# Fitting an antibody to lambda protein D

An aspartate on a loop of bacteriophage lambda head decoration protein D met both chains of the starting antibody Fv, offering them its charge and its backbone. Every structure and outcome described here was computed, and none comes from a binding measurement.

Target sequence: MTLETYTPDTRFATSEPAYTTEITIASGEDLAALTPLGQLTATGEFVEWAPGAADGSEVATRMTVAAVDATGGAVVTQAYKSGCFNTDLVVWGAATALQKSLAFAGTPISVQTAG

Starting design: VH: EVQLQESGPSLVKPSQTLSLTCSVTGDSVTSDKWSWIRKFPGNKLEYMGYISYSGYAAYHPSLKSRISITRDTSKNQYYLQLNSVTTEDTATYYCASYRGRVWGAGTTVTVSS VL: DIVLTQSPATLSVTPGDSVSLSCRASQSIIISLHWYQQKSHESPRLLIKYASTLLSGIPSRFSGSGSGTDFTLSINSVETEDFGMYFCQQRNYEPSTFGGGTKLEIK

Structure prediction before any mutation:
């Protein structure tokens, strides 16, 4: 018999499997875990999601698994490519509520409140 | 080593445009996001806005109608332009990297007739 | 806009005292809360990023904690060089905002 306890800081909103892939984070980035990422069309490198941009970073398609310090140069790391995450634990960055609600539309990543 | 240096006028008359330059050395202006932040008399800090890797700029909503942040990649500089200033724009203006790791020394601008 | 409320406004201490500075957000900012120190006639200096991660070169007597809405900067055994202003900043919502600051001063 297992006594269940709540863990208020779990990153997943559901039991849906989350899969990862290898990406390159651009030089100069310094990111927390669970940070939405967009891919620069010029280089293929990932940077913090930047809604309103026009360089590819405006489209959130990945999310950091762990903190990434790329201030000393580009870093190869694992990032989520799918899964259902607790929106209250996602590190959204400076964006409007509307931009956040649209961020992962059409991708295998979803966010919601944990149920 | 990244360094930032603000330059521009120390005195601007009301209704005129405040123009400041931030010179970036030790890094490319296109390799990071760069901010303008000001400190009012009374030690209140205001985040004015930033310019991104691609040259996209985002602004504080209260300033959006009169602020512009731009850059010149050939000079490795980025700029603040604040139109229609009033005495309430008197502050120390800082350029800084977006994540706050590097700040310029700051330049004090007084708006007075 | 997200309001960051720092308390106390002024904290008067003797070197060697341990102190805690509070920053409270008007709604959850997750861990996107950063702490700065600004001494007289200097630029702000980033001490702690993402609520609890100490920057390289910052003395280990500084620490940060909290998530969501309530955040604390702690200084264990204040030194004379620590006196000055302390600001918190959030970068979870546009526009980014700063707290009103806490002045740490010698008693």
């Amino acid at each position: 018999m297992t006594l269940e306890t709540y863990t208020p800081d779990t990153r997943f909103a559901t039991s849906e499997p989350a899969y990862t892939t290898e990406i390159t984070i651009a030089s100069g980035e310094d990111l927390a875990a669970l940070t939405p990422l967009g891919q620069l069309t010029a280089t293929g490198e990932f940077v913090e999601w930047a809604p309103g941009a026009a360089d590819g970073s405006e489209v959130a398609t990945r999310m950091t698994v762990a903190a990434v310090d790329a201030t000393g140069g580009a870093v190869v790391t694992q990032a989520y490519k799918s899964g259902c995450f607790n929106t209250d634990l996602v590190v959204w960055g400076a964006a409007t509520a509307l931009q956040k609600s649209l961020a992962f539309a059409g991708t295998p990543i979803s966010v919601q409140t944990a149920g | 080593e990244v360094q930032l240096q603000e330059s521009g006028p120390s005195l601007v008359k009301p209704s005129q445009t405040l123009s400041l330059t931030c010179s970036v050395t030790g890094d490319s202006v296109t390799s990071d996001k760069w901010s303008w932040i000001r400190k009012f008399p009374g030690n209140k800090l205001e985040y004015m806005g930033y310019i991104s890797y691609s040259g996209y700029a985002a602004y504080h909503p209260s300033l959006k109608s009169r602020i512009s942040i731009t850059r010149d990649t050939s000079k490795n500089q980025y700029y603040l332009q604040l139109n229609s200033v009033t005495t309430e724009d008197t502050a120390t203006y800082y350029c800084a990297s977006y994540r706050g790791r590097v700040w310029g020394a700051g330049t004090t601008v007084t708006v007075s007739s | 806009d997200i309001v960051l409320t720092q308390s106390p406004a002024t904290l008067s201490v003797t070197p060697g005292d341990s102190v805690s500075l509070s920053c409270r957000a008007s709604q959850s900012i997750i861990i996107s809360l950063h702490w700065y120190q600004q001494k007289s006639h200097e630029s702000p200096r980033l001490l702690i990023k993402y609520a609890s991660t100490l920057l390289s070169g910052i003395p280990s007597r500084f620490s940060g904690s909290g998530s969501g809405t309530d955040f604390t900067l702690s200084i264990n055994s204040v030194e004379t060089e620590d006196f000055g202003m302390y600001f918190c900043q959030q970068r979870n919502y546009e526009p980014s905002t700063f707290g009103g600051g806490t002045k740490l001063e010698i008693k």

Numbering is sequential along each chain. HC and LC mark the antibody's heavy and light chains, and unprefixed residues belong to the target.

That aspartate, D30, formed salt bridges with HC R101 and LC K49, while HC R99 paired with E29 and E48. Each variant was built on the template, the best design up to that point.

## HC S31→D and LC Y50→F

This variant ranked about level with the start. LC F50 still lay against L31 and A32 but, lacking a hydroxyl, lost the hydrogen bond to the D30 backbone. HC D31 only grazed S27 and G28, as the serine had. Neither swap was kept.

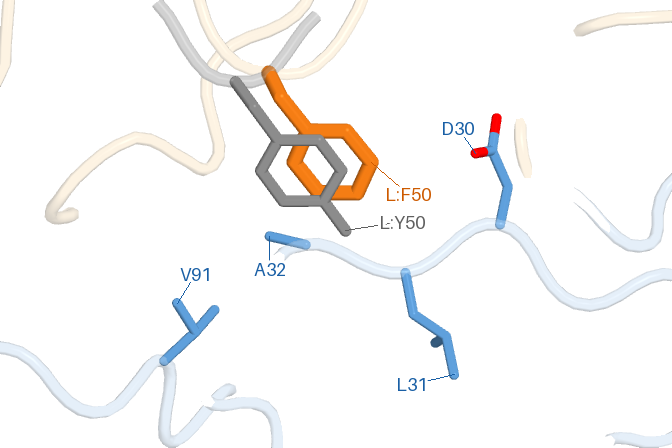
LC Y50→F beside D30, L31 and A32, with the old side chain gray, the new one orange and target residues blue. Dashes in these pictures mark polar contacts in a single prediction; the description keeps to bonds found in a majority of the models.

## LC S32→N and LC E94→W

The pair scored above the start and became the template. LC N32 packed against V91, which the shorter serine had hardly reached. LC W94 covered A95 as well as the glutamate's partner, A94. A broad ring plausibly suits alanines better than a carboxylate does, although either swap could explain the gain.

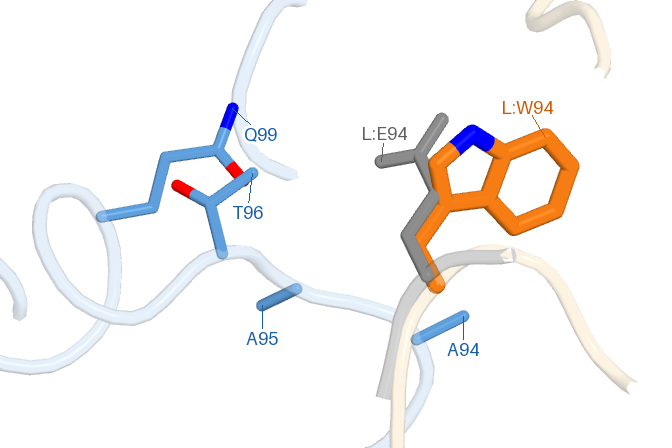
LC E94→W with A94, A95, T96 and Q99.

## HC Y53→F and LC Y50→F

These swaps underperformed the template in silico. Both rings still touched the target, but HC F53 could not hydrogen-bond to E29, nor LC F50 to the D30 backbone. HC R99 also stopped packing against E29. Since LC Y50→F had been tolerated earlier, the cost may have come from the HC swap or from the combination.

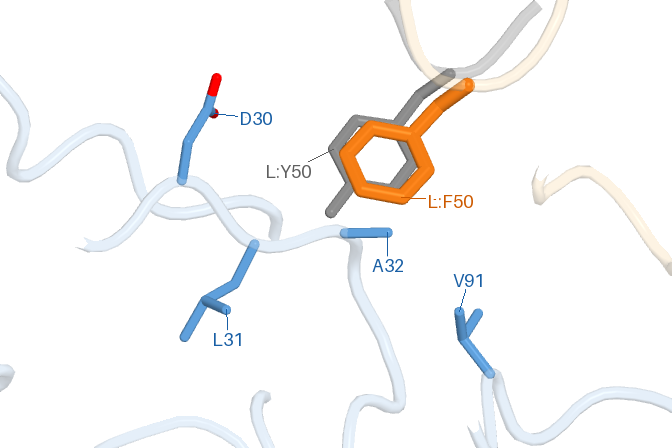
LC Y50→F near D30, L31, A32 and V91.

## LC N32→S and LC W94→R

The variant ranked far lower than the template. Returning to serine gave up the V91 contact. LC R94 packed against A94 and bonded to its backbone but left A95 uncovered. LC N92 lost its backbone hydrogen bond to K100, and a new salt bridge from HC R101 to D69 evidently did not compensate.

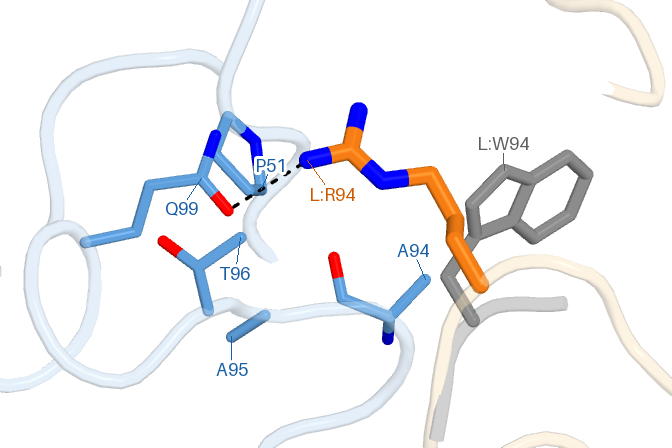
LC W94→R among P51, A94, A95 and T96.

## HC Y56→F and LC R91→H

By the model, this variant was far less likely to bind. The local contacts hardly explain why: HC F56 stayed against G52 and A53, and LC H91 kept the backbone bond to A94 while adding packing there. The losses lay elsewhere, in the HC S54 hydrogen bond to D55 and the LC N32 contact with V91.

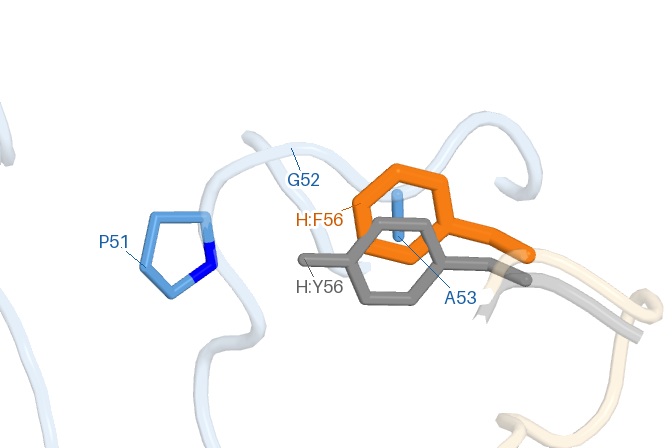
HC Y56→F alongside P51, G52 and A53.

## HC Y53→I and LC R91→H

This combination scored far below the template. HC I53 lost the tyrosine's hold on E29 and V47, and this time LC H91 lost the A94 backbone bond. HC K33 replaced HC R99 as the salt-bridge partner of E29, while LC N92 lost its bond to K100. With both chains disturbed, neither swap could be singled out.

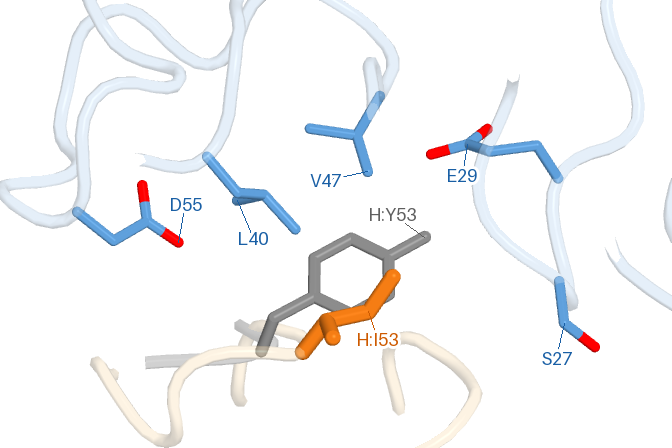
HC Y53→I with S27, E29, L40 and V47.

## HC K33→R and LC R91→Q

The pair ranked far lower. In the template, HC K33 had only brushed E48, and LC R91 had bonded backbone to backbone with A94. The variant could not be placed reliably on the target, so its contacts offered no explanation.

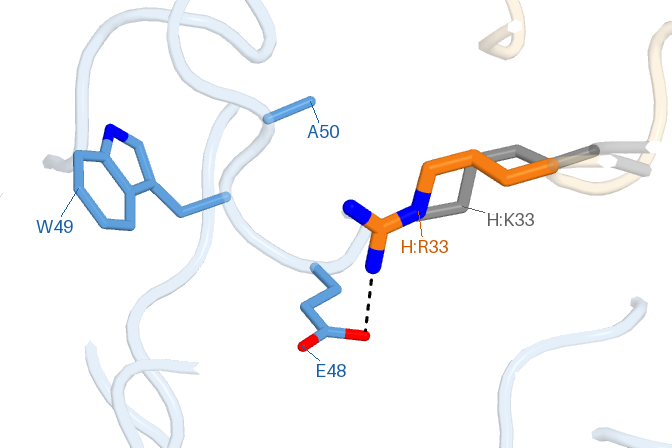
HC K33→R with E48, W49 and A50.

## LC Y50→W

On its own, this swap underperformed badly in silico. Tryptophan kept L31 and A32 and reached V91, but lost the D30 backbone bond. Contacts also vanished between LC N32 and V91, LC N92 and K100, and HC R99 and E29. Phenylalanine had shed the same D30 bond at less cost, so the larger ring probably unsettled its neighbors.

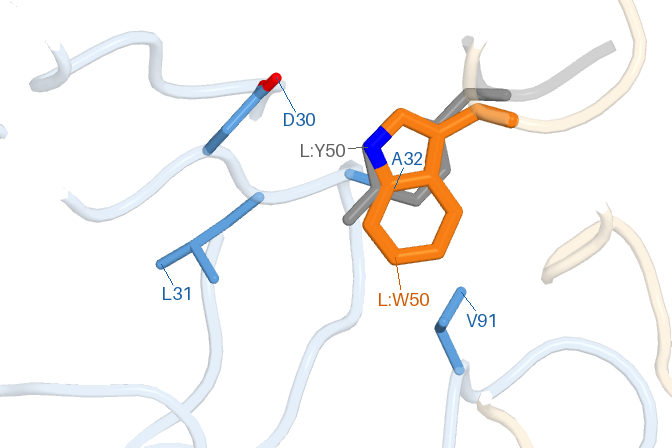
LC Y50→W beside D30, L31, A32 and V91.

## LC I30→V

This variant ranked higher and became the template. Valine, one carbon smaller, preserved the packing against L89, and LC N92 gained a hydrogen bond to the G93 backbone. The trimmed side chain may have let the light-chain loops settle more closely.

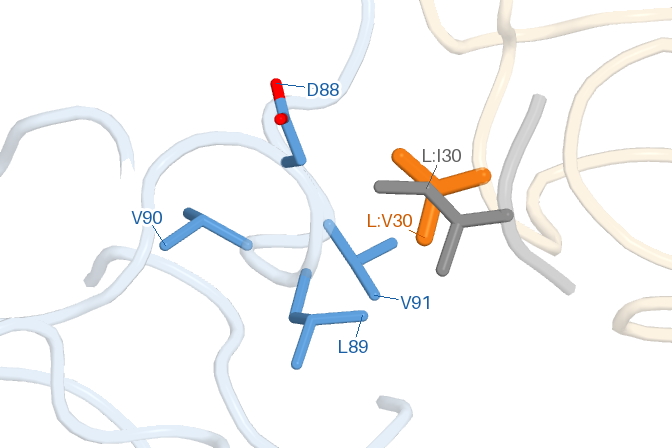
LC I30→V near D88, L89, V90 and V91.

## HC Y53→E and LC R91→P

Binding became far less likely, by the model. HC E53 put a negative charge beside E29, formerly a hydrogen-bond partner, and LC P91 lost the A94 backbone bond. The antibody shifted, gaining contacts with G28, E48 and D69 but losing those of HC S54 with D55 and HC R99 with the D30 backbone. Charge repulsion and proline's constrained backbone were both plausible causes.

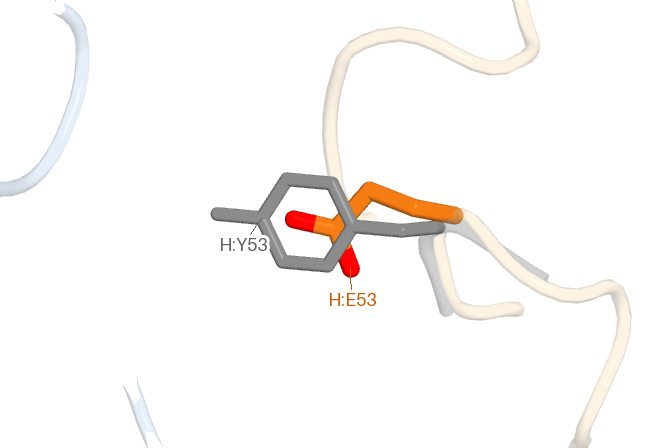
HC Y53→E, with the old binder laid onto the new pose and no target residue close enough to draw.

## HC Y50→R

The swap scored below the template. Tyrosine had skimmed A50, and arginine merely skimmed P51 and A94, so the contacts explained little. A charge without an acidic partner may have been costly here.

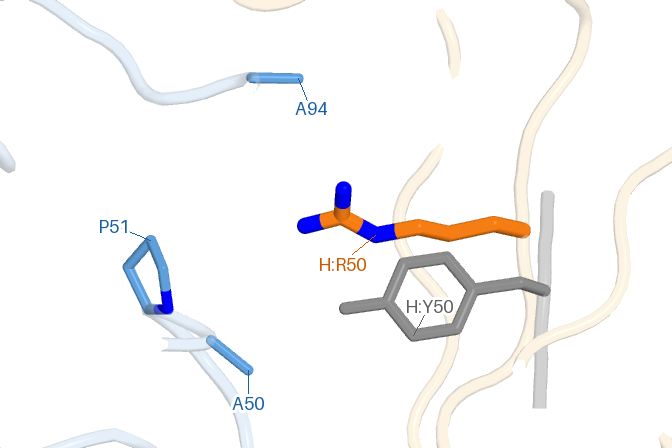
HC Y50→R with A50, P51 and A94.

## HC R99→Y and LC I29→V

Together these outperformed the template in silico and were carried forward. HC Y99 replaced the salt bridges to E29 and E48 with hydrogen bonds, gave up the D30 backbone bond and extended its packing to L31. Around it, HC K33 paired with E29, HC D32 met G28, and HC Y53 bonded to the S27 backbone. LC position 29 made no steady contact before or after, so the tyrosine seemed the likelier contributor, though it was never tested alone.

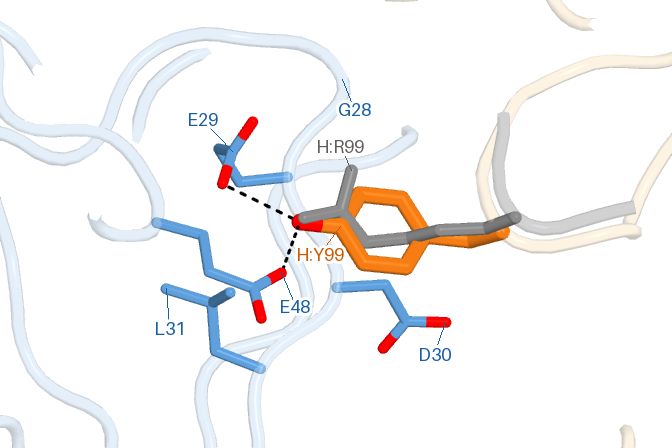
HC R99→Y among G28, E29, D30, L31 and E48.

## HC Y56→V and LC N92→L

This variant scored far below the new template. HC V56 no longer reached G52 and A53. LC L92 kept its backbone bond to K100 but traded hydrogen bonds with the W92 and G93 backbone for packing against V91 and W92. LC N32 picked up a bond to the W92 backbone, apparently too little to offset the losses.

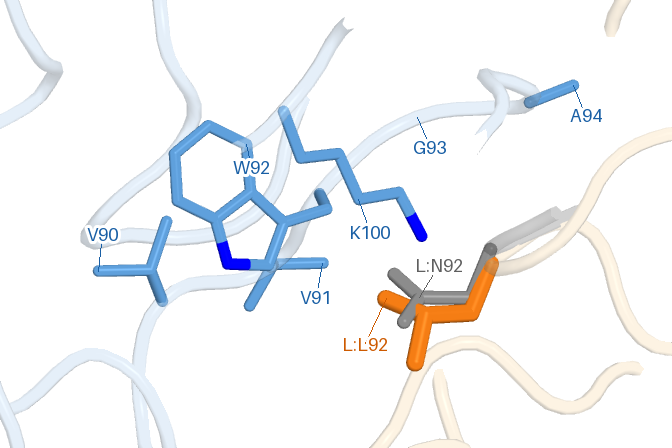
LC N92→L beside V91, W92, G93 and K100.

## HC Y53→T

The ranking hardly moved, and the template stayed. Threonine only grazed L40, giving up the tyrosine's contacts with S27, E29 and V47, and HC D32 left G28. Such tolerance is hard to explain from contacts. Perhaps HC Y99 and HC K33 now satisfied E29, or the partner swaps had caused the earlier setbacks.

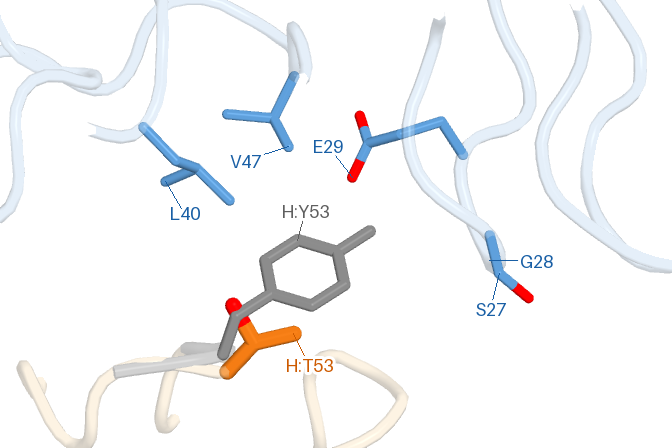
HC Y53→T near S27, E29, L40 and V47.

## HC Y53→Q

Glutamine scored on a par with the template and was not adopted. Its amide reproduced the hydrogen bonds to E29 and the S27 backbone, without the ring's packing. HC S31 gained backbone bonds to S27 and G28, while HC R101 lost its hydrogen bond to T71 and LC K49 its salt bridge to D69, possibly an even trade.

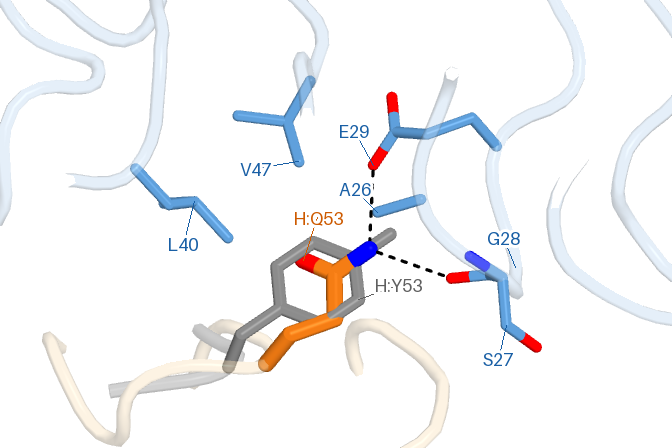
HC Y53→Q with S27, G28, E29 and V47.

## HC D32→N and HC Y56→G

By the model, this variant was about as likely to bind as the template, which was retained. HC N32 still rested on G28, HC G56 lost G52 and A53, and HC Y53 gained A26. That the ring could go suggested that LC N92→L had driven the earlier drop, although valine at HC position 56 might have carried its own cost.

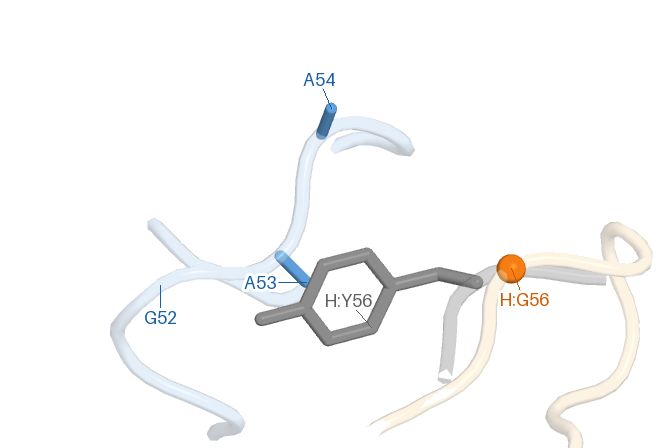
HC Y56→G alongside G52, A53 and A54.

## HC Y50→F and LC K49→Q

The pair ranked about the same and was not kept. HC F50 lost a marginal touch on A50. LC Q49 exchanged salt bridges with D30 and D69 for a hydrogen bond to D30, and HC R101 lost its bond to T71. A neutral donor appeared adequate at this framework position.

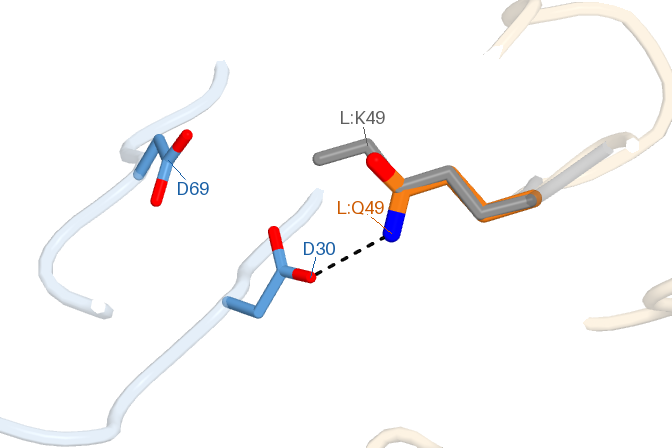
LC K49→Q with D30 and D69.

## The design with LC I29→V, I30→V, S32→N, E94→W and HC R99→Y

The best design carried these five swaps and ranked far higher than the start, with a confidently predicted interface.

Final design: VH: EVQLQESGPSLVKPSQTLSLTCSVTGDSVTSDKWSWIRKFPGNKLEYMGYISYSGYAAYHPSLKSRISITRDTSKNQYYLQLNSVTTEDTATYYCASYYGRVWGAGTTVTVSS VL: DIVLTQSPATLSVTPGDSVSLSCRASQSVVINLHWYQQKSHESPRLLIKYASTLLSGIPSRFSGSGSGTDFTLSINSVETEDFGMYFCQQRNYWPSTFGGGTKLEIK

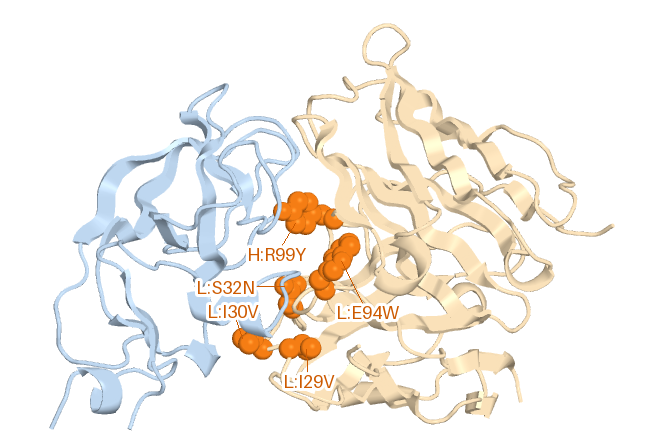
The final complex, with the target pale blue, the binder pale orange and side chains that differ from the start as orange spheres.

## What this target wants from a binder

Around the acidic patch of E29, D30, E48 and D69, the predictions favored hydrogen-bond donors and positive charges, though not every acid needed a salt bridge. Tyrosines at HC 99 and LC 50 combined bonding with packing against L31, while HC K33, HC R101 and LC K49 supplied charge.

Along the stretch from L89 to A95, they favored a close fit and bonds to the backbone: valine at LC 30, asparagines at LC 32 and LC 92, and tryptophan at LC 94. LC R91 seemed worth keeping, since every variant replacing it fell far, although each carried a second swap. Late in the series, HC 53 accepted threonine or glutamine, and HC 56 accepted glycine.

The predictions argued directly against tryptophan at LC 50 and arginine at HC 50. Less certainly, because the swaps came in pairs, they disfavored an acid facing E29, leucine at LC 92 and arginine at LC 94.